# Side-chain swaps in an antibody Fv designed against ribosomal protein uL29

The starting design was an antibody Fv modelled against the large ribosomal subunit protein uL29 from Armatimonadota. All structures and binding effects described here were computed, not measured.

Target sequence: MADKKTRTRLNELHGMGDADLDAAAAAARKAIYQFHKDRLSKPQENVKVVKNSRKEIARVLTIRRQRQIAAQETQS

Starting design: VH: QVQLLQGGAGLLKPSETLSLTCAVYGGSASNIYVSWIRQPPGKGLEWIGEISGSGSTKYNPSLESRISISVDTSKNQVFLRVRFVTAADTAVYFCSGYDSRRSRYGGFDIWGQGTMVTVSS VL: DIVMTQSPLSLPVTPGEPASISCRSSQSLQVALGVSYLVWYLQKPGQAPHLLIYLVSNRASGVPGRFSGSGSGTDFTLKISRVEVEDVGVYYCMQTRRLPLTFGQGTKLEIK

Backbone model:
């Protein structure tokens, strides 16, 4: 079973419209970029940001694919 | 903060067209998905259809041939029309919805007060 | 259409006692990442329904902590840990997985 934080975030993502989902993925991509940019000039205190951001992106893409499939089923 | 205030007809004769209005306050109709839901007296709830702020509609197949939902963003209003009404269309009609930043999958967190519609014989 | 079946349809309770309402769907409501698309509403006498629980277990804004939801797939439960007089009304589950959106028959909660 997913822990409470994971279940809460998944529910938040499923409750988002497509625009907010895309924004969440964009923010996660930006966080990865900023992490790699910063590691050359600042101490790295939160190495989990890349792992967590990649999870976020994967979750968004999975939900978007589900919605695309559902939209095709409604049209047929 | 978004509020839905309903208006429209109360008593109709069979074969007439039911017309209901749902006015949006505290936000823009263009930023809300609105659904119409009805409840016959003493009975449960039936989803009629939805409209997006851009005007895209989806209808319950059981009613699709007789209904239309539209939005007028300049008036900040959503409309339901049901053609050829019969006694079976007697119900309280609700407009409900959610902000477009959310998805349909989380249900409806905004509800109008309901409009009682009676179709007499 | 996904058929939603609630039980019981009538639920008399004494204030302070717990209450439990079951909702079953004719098809699985589980979607990507293990989330199920089920919501609960309460319609107090003379009022429009209002959202209680969304996505099985998340309380809507302003909903007291005595309300909780659980379940997955086809079987879902709404619980009230201690019923208050203000909790009277009809409780509906609704599935949001597929159009048309469909409701359970309702469970009328009454004070004995």
């Amino acid at each position: 079973m997913a822990d409470k934080k994971t279940r809460t975030r998944l529910n938040e993502l499923h409750g988002m419209g497509d625009a907010d989902l895309d924004a969440a993925a964009a923010a996660a991509r930006k966080a990865i970029y900023q992490f790699h940019k910063d590691r050359l000039s600042k101490p790295q205190e939160n190495v989990k940001v890349v792992k967590n951001s990649r999870k976020e992106i994967a979750r968004v893409l999975t939900i978007r694919r589900q919605r695309q499939i559902a939209a095709q089923e409604t049209q047929s | 903060q978004v509020q839905l205030l309903q208006g429209g007809a109360g008593l109709l004769k069979p074969s007439e067209t039911l017309s209901l209005t749902c006015a949006v306050y505290g936000g823009s109709a263009s930023n809300i998905y609105v659904s119409w839901i009805r409840q016959p007296p003493g009975k449960g709830l039936e989803w009629i259809g939805e409209i997006s702020g851009s005007g895209s509609t989806k209808y319950n197949p059981s009613l699709e041939s007789r209904i239309s939902i539209s939005v007028d963003t300049s008036k900040n209003q959503v409309f339901l029309r049901v053609r050829f009404v019969t006694a079976a269309d007697t119900a309280v009609y609700f407009c409900s919805g959610y902000d477009s930043r959310r998805s349909r999958y989380g249900g409806f967190d905004i509800w109008g007060q309901g409009t009682m519609v009676t179709v007499s014989s | 259409d996904i058929v939603m079946t609630q039980s019981p349809l009538s639920l008399p309770v004494t204030p302070g006692e717990p209450a439990s309402i079951s909702c079953r769907s004719s098809q699985s409501l589980q979607v990507a990442l293990g989330v199920s698309y089920l919501v609960w509403y309460l319609q107090k006498p003379g009022q429009a329904p209002h959202l209680l629980i969304y996505l099985v277990s998340n309380r809507a804004s302003g909903v007291p902590g005595r309300f909780s939801g659980s379940g997955s797939g086809t079987d879902f439960t709404l619980k009230i840990s201690r019923v208050e007089v203000e909790d009277v009304g009809v409780y509906y589950c609704m599935q949001t997985r597929r159009l048309p959106l469909t409701f359970g028959q309702g469970t009328k909660l009454e004070i004995k």

Residues are numbered sequentially along each chain, without an antibody numbering scheme. H: and L: mark the heavy and light chains, and target residues have no prefix.

The Fv sat across two helical stretches of the target and the loop containing M16 and G17. In CDR-L1, L:L33 packed against L10, R59, T62 and I63, and L:V35 against L10 and H14, while L:Y37 and the backbone of L:A32 hydrogen-bonded to H14 and Q66. CDR-L2 covered N11 and H14. CDR-H3 made backbone hydrogen bonds with H14, G15 and G17, and a salt bridge from H:R101 to D20. Farther along, H:Y105 lay against R67, L:R98 paired with E73, and H:K58 rested on T74.

Each step was made on the best design so far, called the baseline, and compared with it.

Step 1. H:R102→N, in CDR-H3, left the ranking essentially unchanged. The arginine had only grazed G15, M16 and G17, and the asparagine did the same. Neither length nor positive charge seemed important at this position, and the starting design remained the baseline.

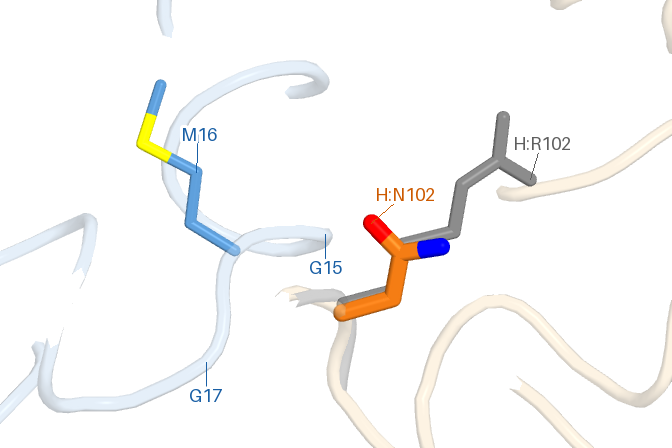
H:R102→N beside target G15, M16 and G17, with the old side chain in gray, the new one in orange and target residues in blue. Throughout, dashed lines are the polar contacts of just the one model drawn; the text goes by what most predictions agree on, which may be fewer bonds.

Step 2. L:Y37→P, in CDR-L1, scored about level with the baseline and was not kept. The tyrosine's hydrogen bonds to H14 and Q66 and its packing on H14 disappeared, and the proline made no lasting contact. The salt bridge from L:R98 to E73 and the hydrogen bond from H:S103 to the G15 backbone were also lost. However, H:Y105 moved from R67 to H14, and H:S103 gained packing on G15, so CDR-H3 may have compensated.

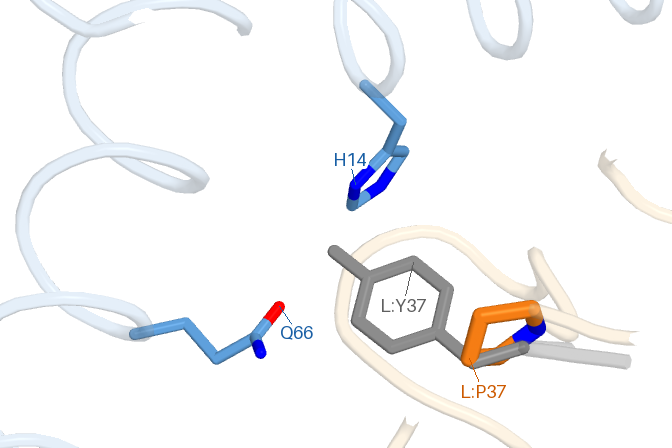
L:Y37→P with target H14 and Q66.

Step 3. L:L55→P, in CDR-L2, brought a large predicted loss and was discarded. The leucine had packed against N11 and H14, whereas the variant could not be placed reliably on the target. Proline has little reach and restricts the backbone, so it may have both removed that packing and distorted the loop.

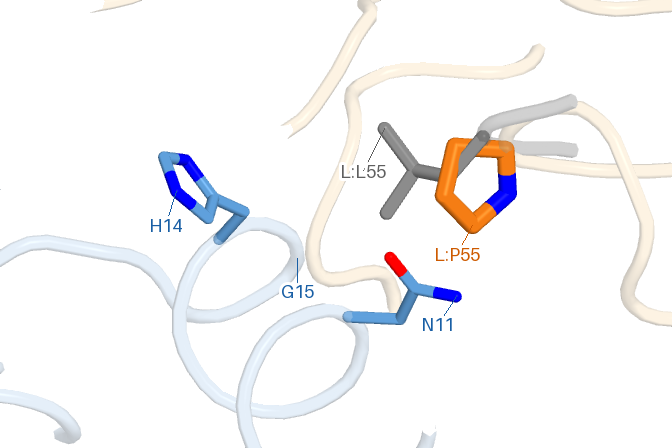
L:L55→P laid onto the earlier design's pose, with target N11, H14 and G15.

Step 4. With L:L55→Y, the design ranked neither better nor worse. The tyrosine kept the leucine's contacts, extended the packing to G15 and hydrogen-bonded to the backbone of H14 and G15. Elsewhere, H:S103 traded a hydrogen bond to G15 for packing, H:R101 lost its packing on D20, and L:V35 lost its packing on L10. The gains and losses apparently cancelled, and leucine stayed.

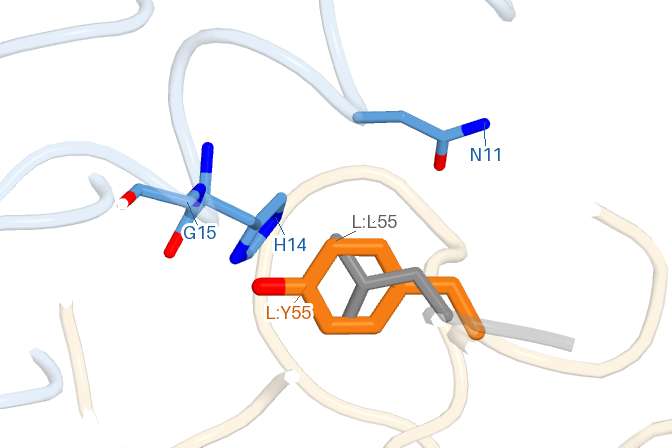
L:L55→Y with target N11, H14 and G15.

Step 5. H:Y105→D, in CDR-H3, produced no clear predicted change. The tyrosine had packed on R67, while the shorter aspartate only brushed H14 and R67, forming no salt bridge despite its opposite charge to the arginine. H:S103 again lost a hydrogen bond to G15. The ring's packing seemed dispensable, but the swap offered no advantage and was dropped.

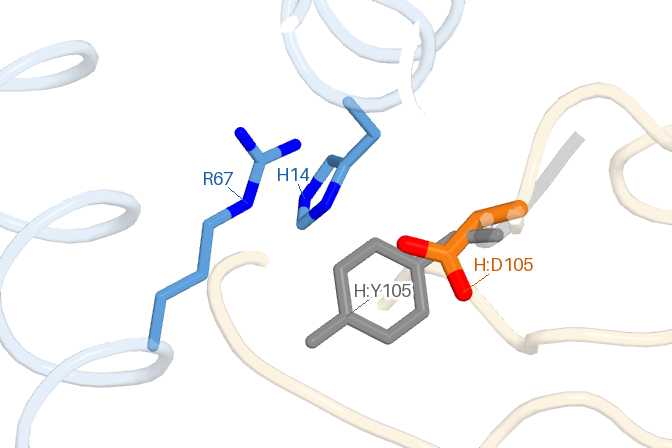
H:Y105→D with target H14 and R67.

Step 6. L:V35→Q, in CDR-L1, tied with the baseline. Glutamine preserved the valine's packing on L10 and H14 and added a hydrogen bond to N11. Such a bond can be worth little when a flexible polar side chain must give up water and mobility to form it. Valine was retained.

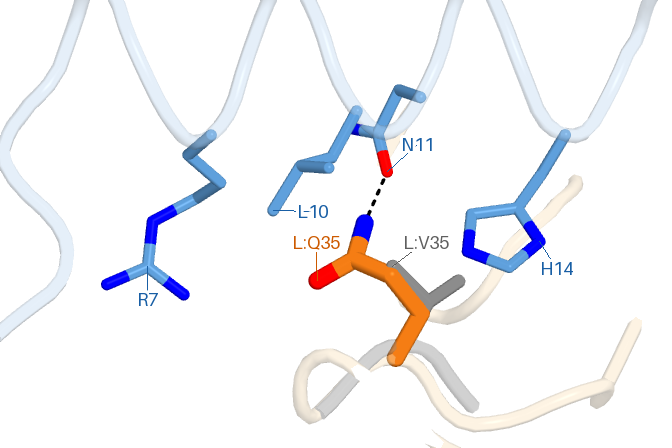
L:V35→Q with target R7, L10, N11 and H14.

Step 7. L:V31→A, also in CDR-L1, gave a predicted gain and became the baseline. The valine had packed on Q66, which the alanine scarcely reached, and H:S103 lost a hydrogen bond to the G15 backbone. These losses did not explain the gain. One possibility is that a smaller side chain let the neighbouring L:A32 and L:L33 settle more comfortably against the target.

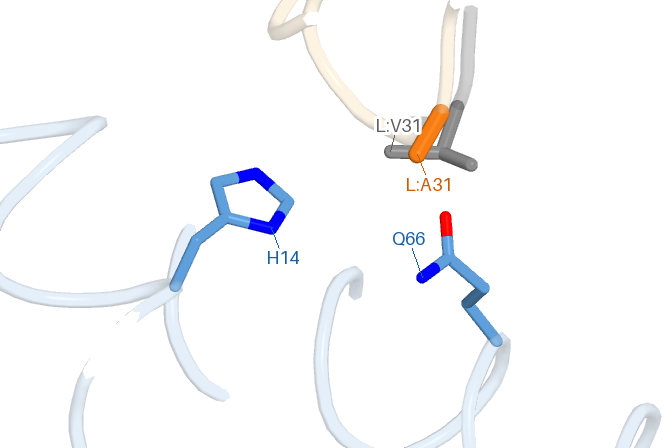
L:V31→A with target H14 and Q66.

Step 8. H:R104→N, in CDR-H3, ranked far worse and was rejected. The arginine had no persistent contact with the target, yet without it no reliable binding pose emerged. Direct contacts could not account for this. The arginine may have supported the conformation of the loop, whose adjacent H:S103 bonded to the target backbone.

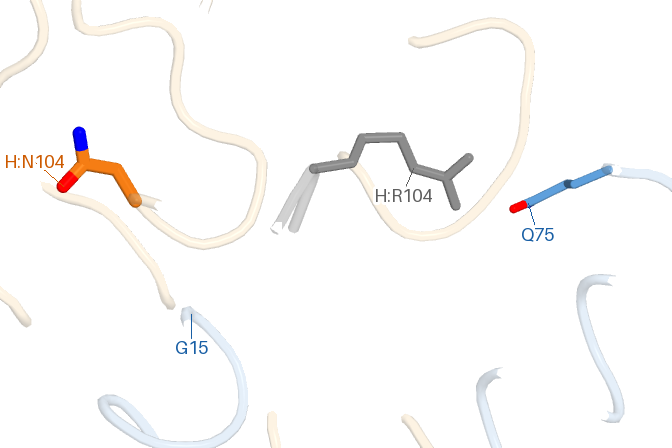
H:R104→N laid onto the earlier design's pose, with target G15 and Q75.

Step 9. H:R101→M, in the same loop, made a poorer predicted binder. Methionine kept the backbone hydrogen bond with G17 and packed on A19 as well as D20, but could not replace the salt bridge. The extra nonpolar contact probably did not make up for leaving the D20 carboxylate without a polar partner. Arginine stayed.

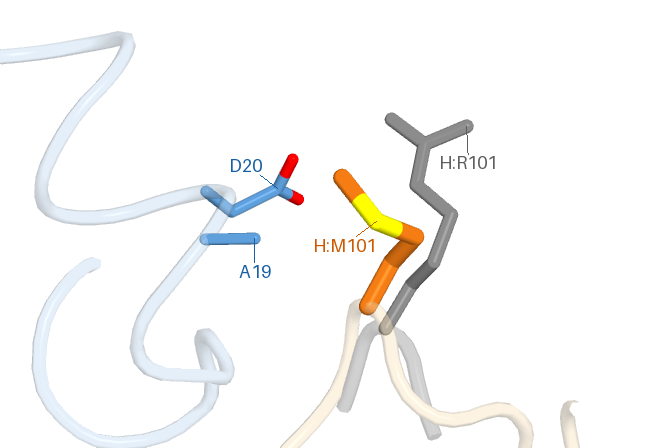
H:R101→M with target A19 and D20.

Step 10. L:L55→F scored above the baseline and was carried forward alongside L:V31→A. Phenylalanine packed on N11 and H14, as leucine had, and also covered G15. A glycine leaves the helix backbone exposed, offering a plausible seat for a flat ring. Tyrosine had reached the same residues in step 4, on an earlier baseline, but its hydroxyl may have demanded a fit that cost neighbouring contacts. Phenylalanine added the packing with no such losses.

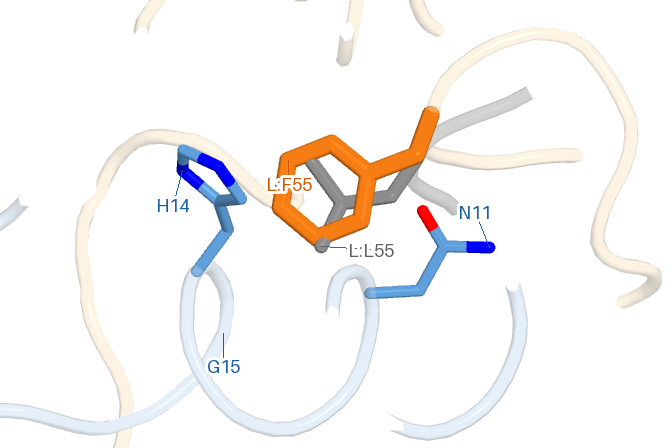
L:L55→F with target N11, H14 and G15.

Step 11. The ranking held steady after L:R97→K, in CDR-L3. Both side chains made only marginal contact with Q66. Exchanging one long, positive residue for another at the rim changed little, and the swap was not adopted.

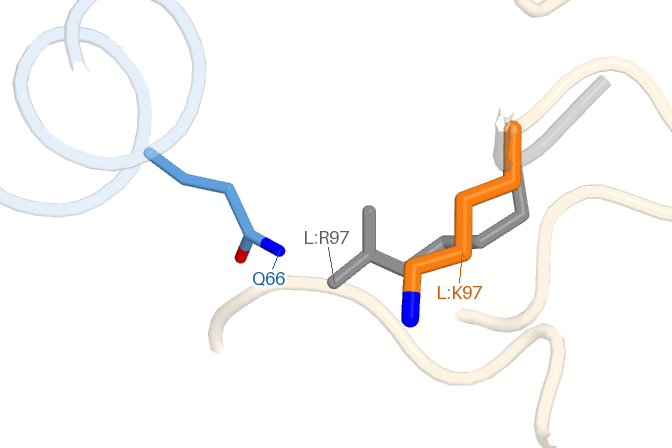
L:R97→K with target Q66.

Step 12. H:S100→N, in CDR-H3, yielded neither a predicted gain nor a loss. Serine and asparagine each just skimmed G17, and the larger amide found no hydrogen-bonding partner on the target. The baseline kept its serine.

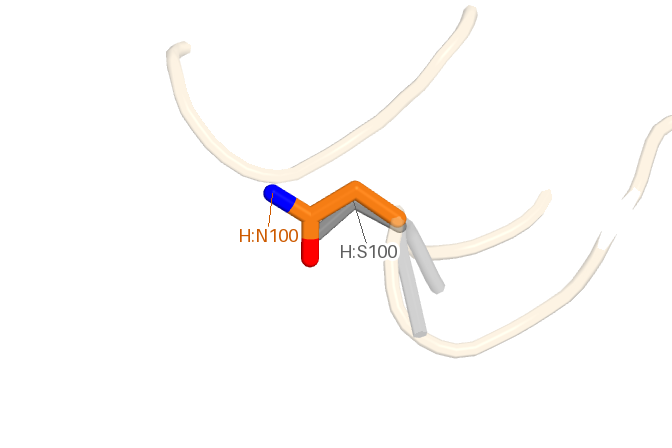
H:S100→N, with no target residue close enough to be drawn.

Step 13. H:K58→D, in CDR-H2, scored below the baseline and was set aside. By this stage the lysine touched T74 only lightly, as did the aspartate, so the contacts offered no explanation. Reversing the charge may have been unfavourable near the target's acidic E73, or may have disturbed the antibody itself.

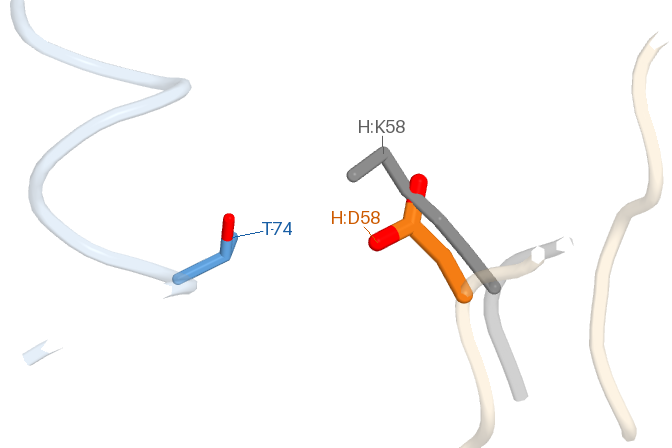
H:K58→D with target T74.

Step 14. H:R101→H ranked on a par with the baseline, which remained unchanged. Histidine retained the backbone hydrogen bond with G17 and the packing on D20, and replaced the salt bridge with a hydrogen bond to D20. Taken with the methionine of step 9, this suggested that D20 needed a polar partner, though not necessarily a fully charged one.

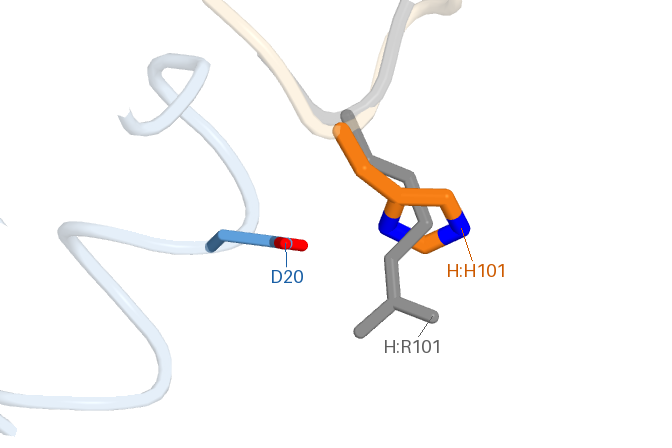
H:R101→H with target D20.

Step 15. H:G106→A in CDR-H3 and L:N58→V in CDR-L2, made together, gave a better predicted binder and the new baseline. The glycine had no regular target contact, and the alanine just reached G15. The asparagine had hydrogen-bonded to N11, whereas the valine packed against it. Alanine may have stiffened its loop, and valine may have fitted N11 at a lower cost in shedding water. Neither swap was tested alone, so the gain could be assigned only to the pair.

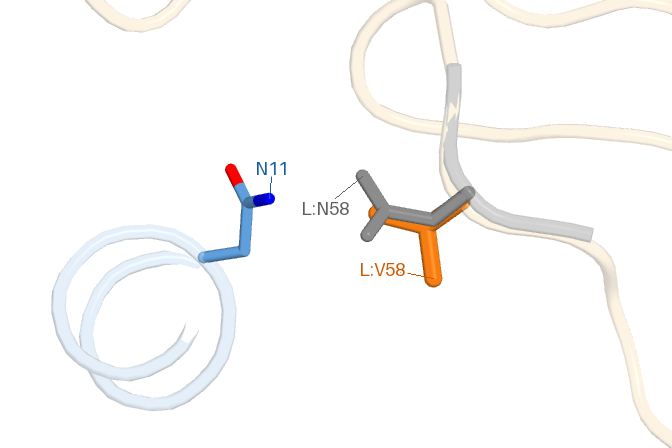
L:N58→V with target N11.

Step 16. L:Y37→K ranked far worse and was not taken up. The tyrosine had packed on H14 and hydrogen-bonded to H14 and Q66, while the lysine variant had no dependable pose. Since proline had been tolerated in step 2, albeit on an earlier baseline, losing the tyrosine's contacts was unlikely to be the whole cause. More probably, a positive charge was poorly accommodated beside H14, with no acidic partner to balance it.

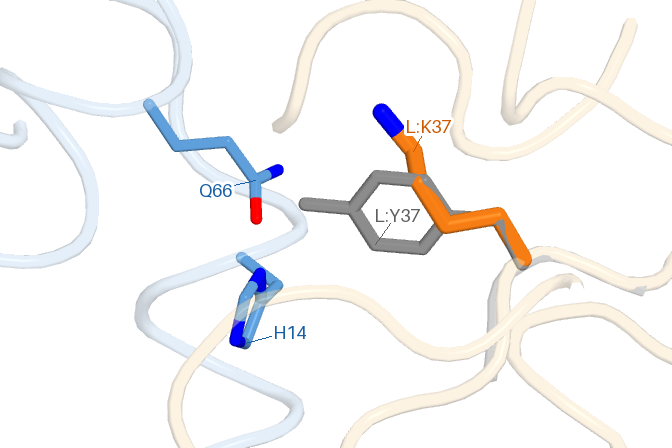
L:Y37→K laid onto the earlier design's pose, with target H14 and Q66.

The best design was therefore that of step 15, carrying L:V31→A, L:L55→F, L:N58→V and H:G106→A. It ranked far better than the start, and its interface was predicted with confidence. L:A32 now packed on I63 and Q66, while the salt bridge from L:R98 to E73 was no longer among the contacts.

Final design: VH: QVQLLQGGAGLLKPSETLSLTCAVYGGSASNIYVSWIRQPPGKGLEWIGEISGSGSTKYNPSLESRISISVDTSKNQVFLRVRFVTAADTAVYFCSGYDSRRSRYAGFDIWGQGTMVTVSS VL: DIVMTQSPLSLPVTPGEPASISCRSSQSLQAALGVSYLVWYLQKPGQAPHLLIYFVSVRASGVPGRFSGSGSGTDFTLKISRVEVEDVGVYYCMQTRRLPLTFGQGTKLEIK

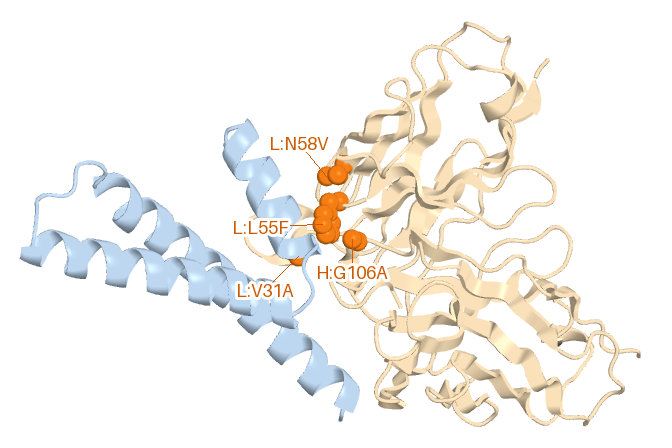
The whole final complex, with the target in pale blue, the binder in pale orange and side chains that differ from the start as orange spheres.

For this target, the predictions favored close, largely nonpolar packing around L10, N11, H14 and G15. That meant phenylalanine at L:55, a small residue at L:31, and valine at L:58 together with alanine at H:106. L:L33 and L:V35 covered L10, with the leucine also reaching R59, T62 and I63, although it was never varied. Polar anchoring came from L:A32 and L:Y37 at H14 and Q66, and from H:S103 and H:R101 along the backbone of H14, G15 and G17. At H:101, the predictions favored a side chain able to bond with D20, either arginine or histidine.

They disfavored proline at L:55, lysine at L:37, methionine at H:101, aspartate at H:58 and asparagine in place of H:R104, even though the last two positions had little or no direct contact. Additional hydrogen bonds from L:35 or L:55 brought no predicted benefit, and the swaps tried at H:100, H:102, H:105 and L:97 made little difference.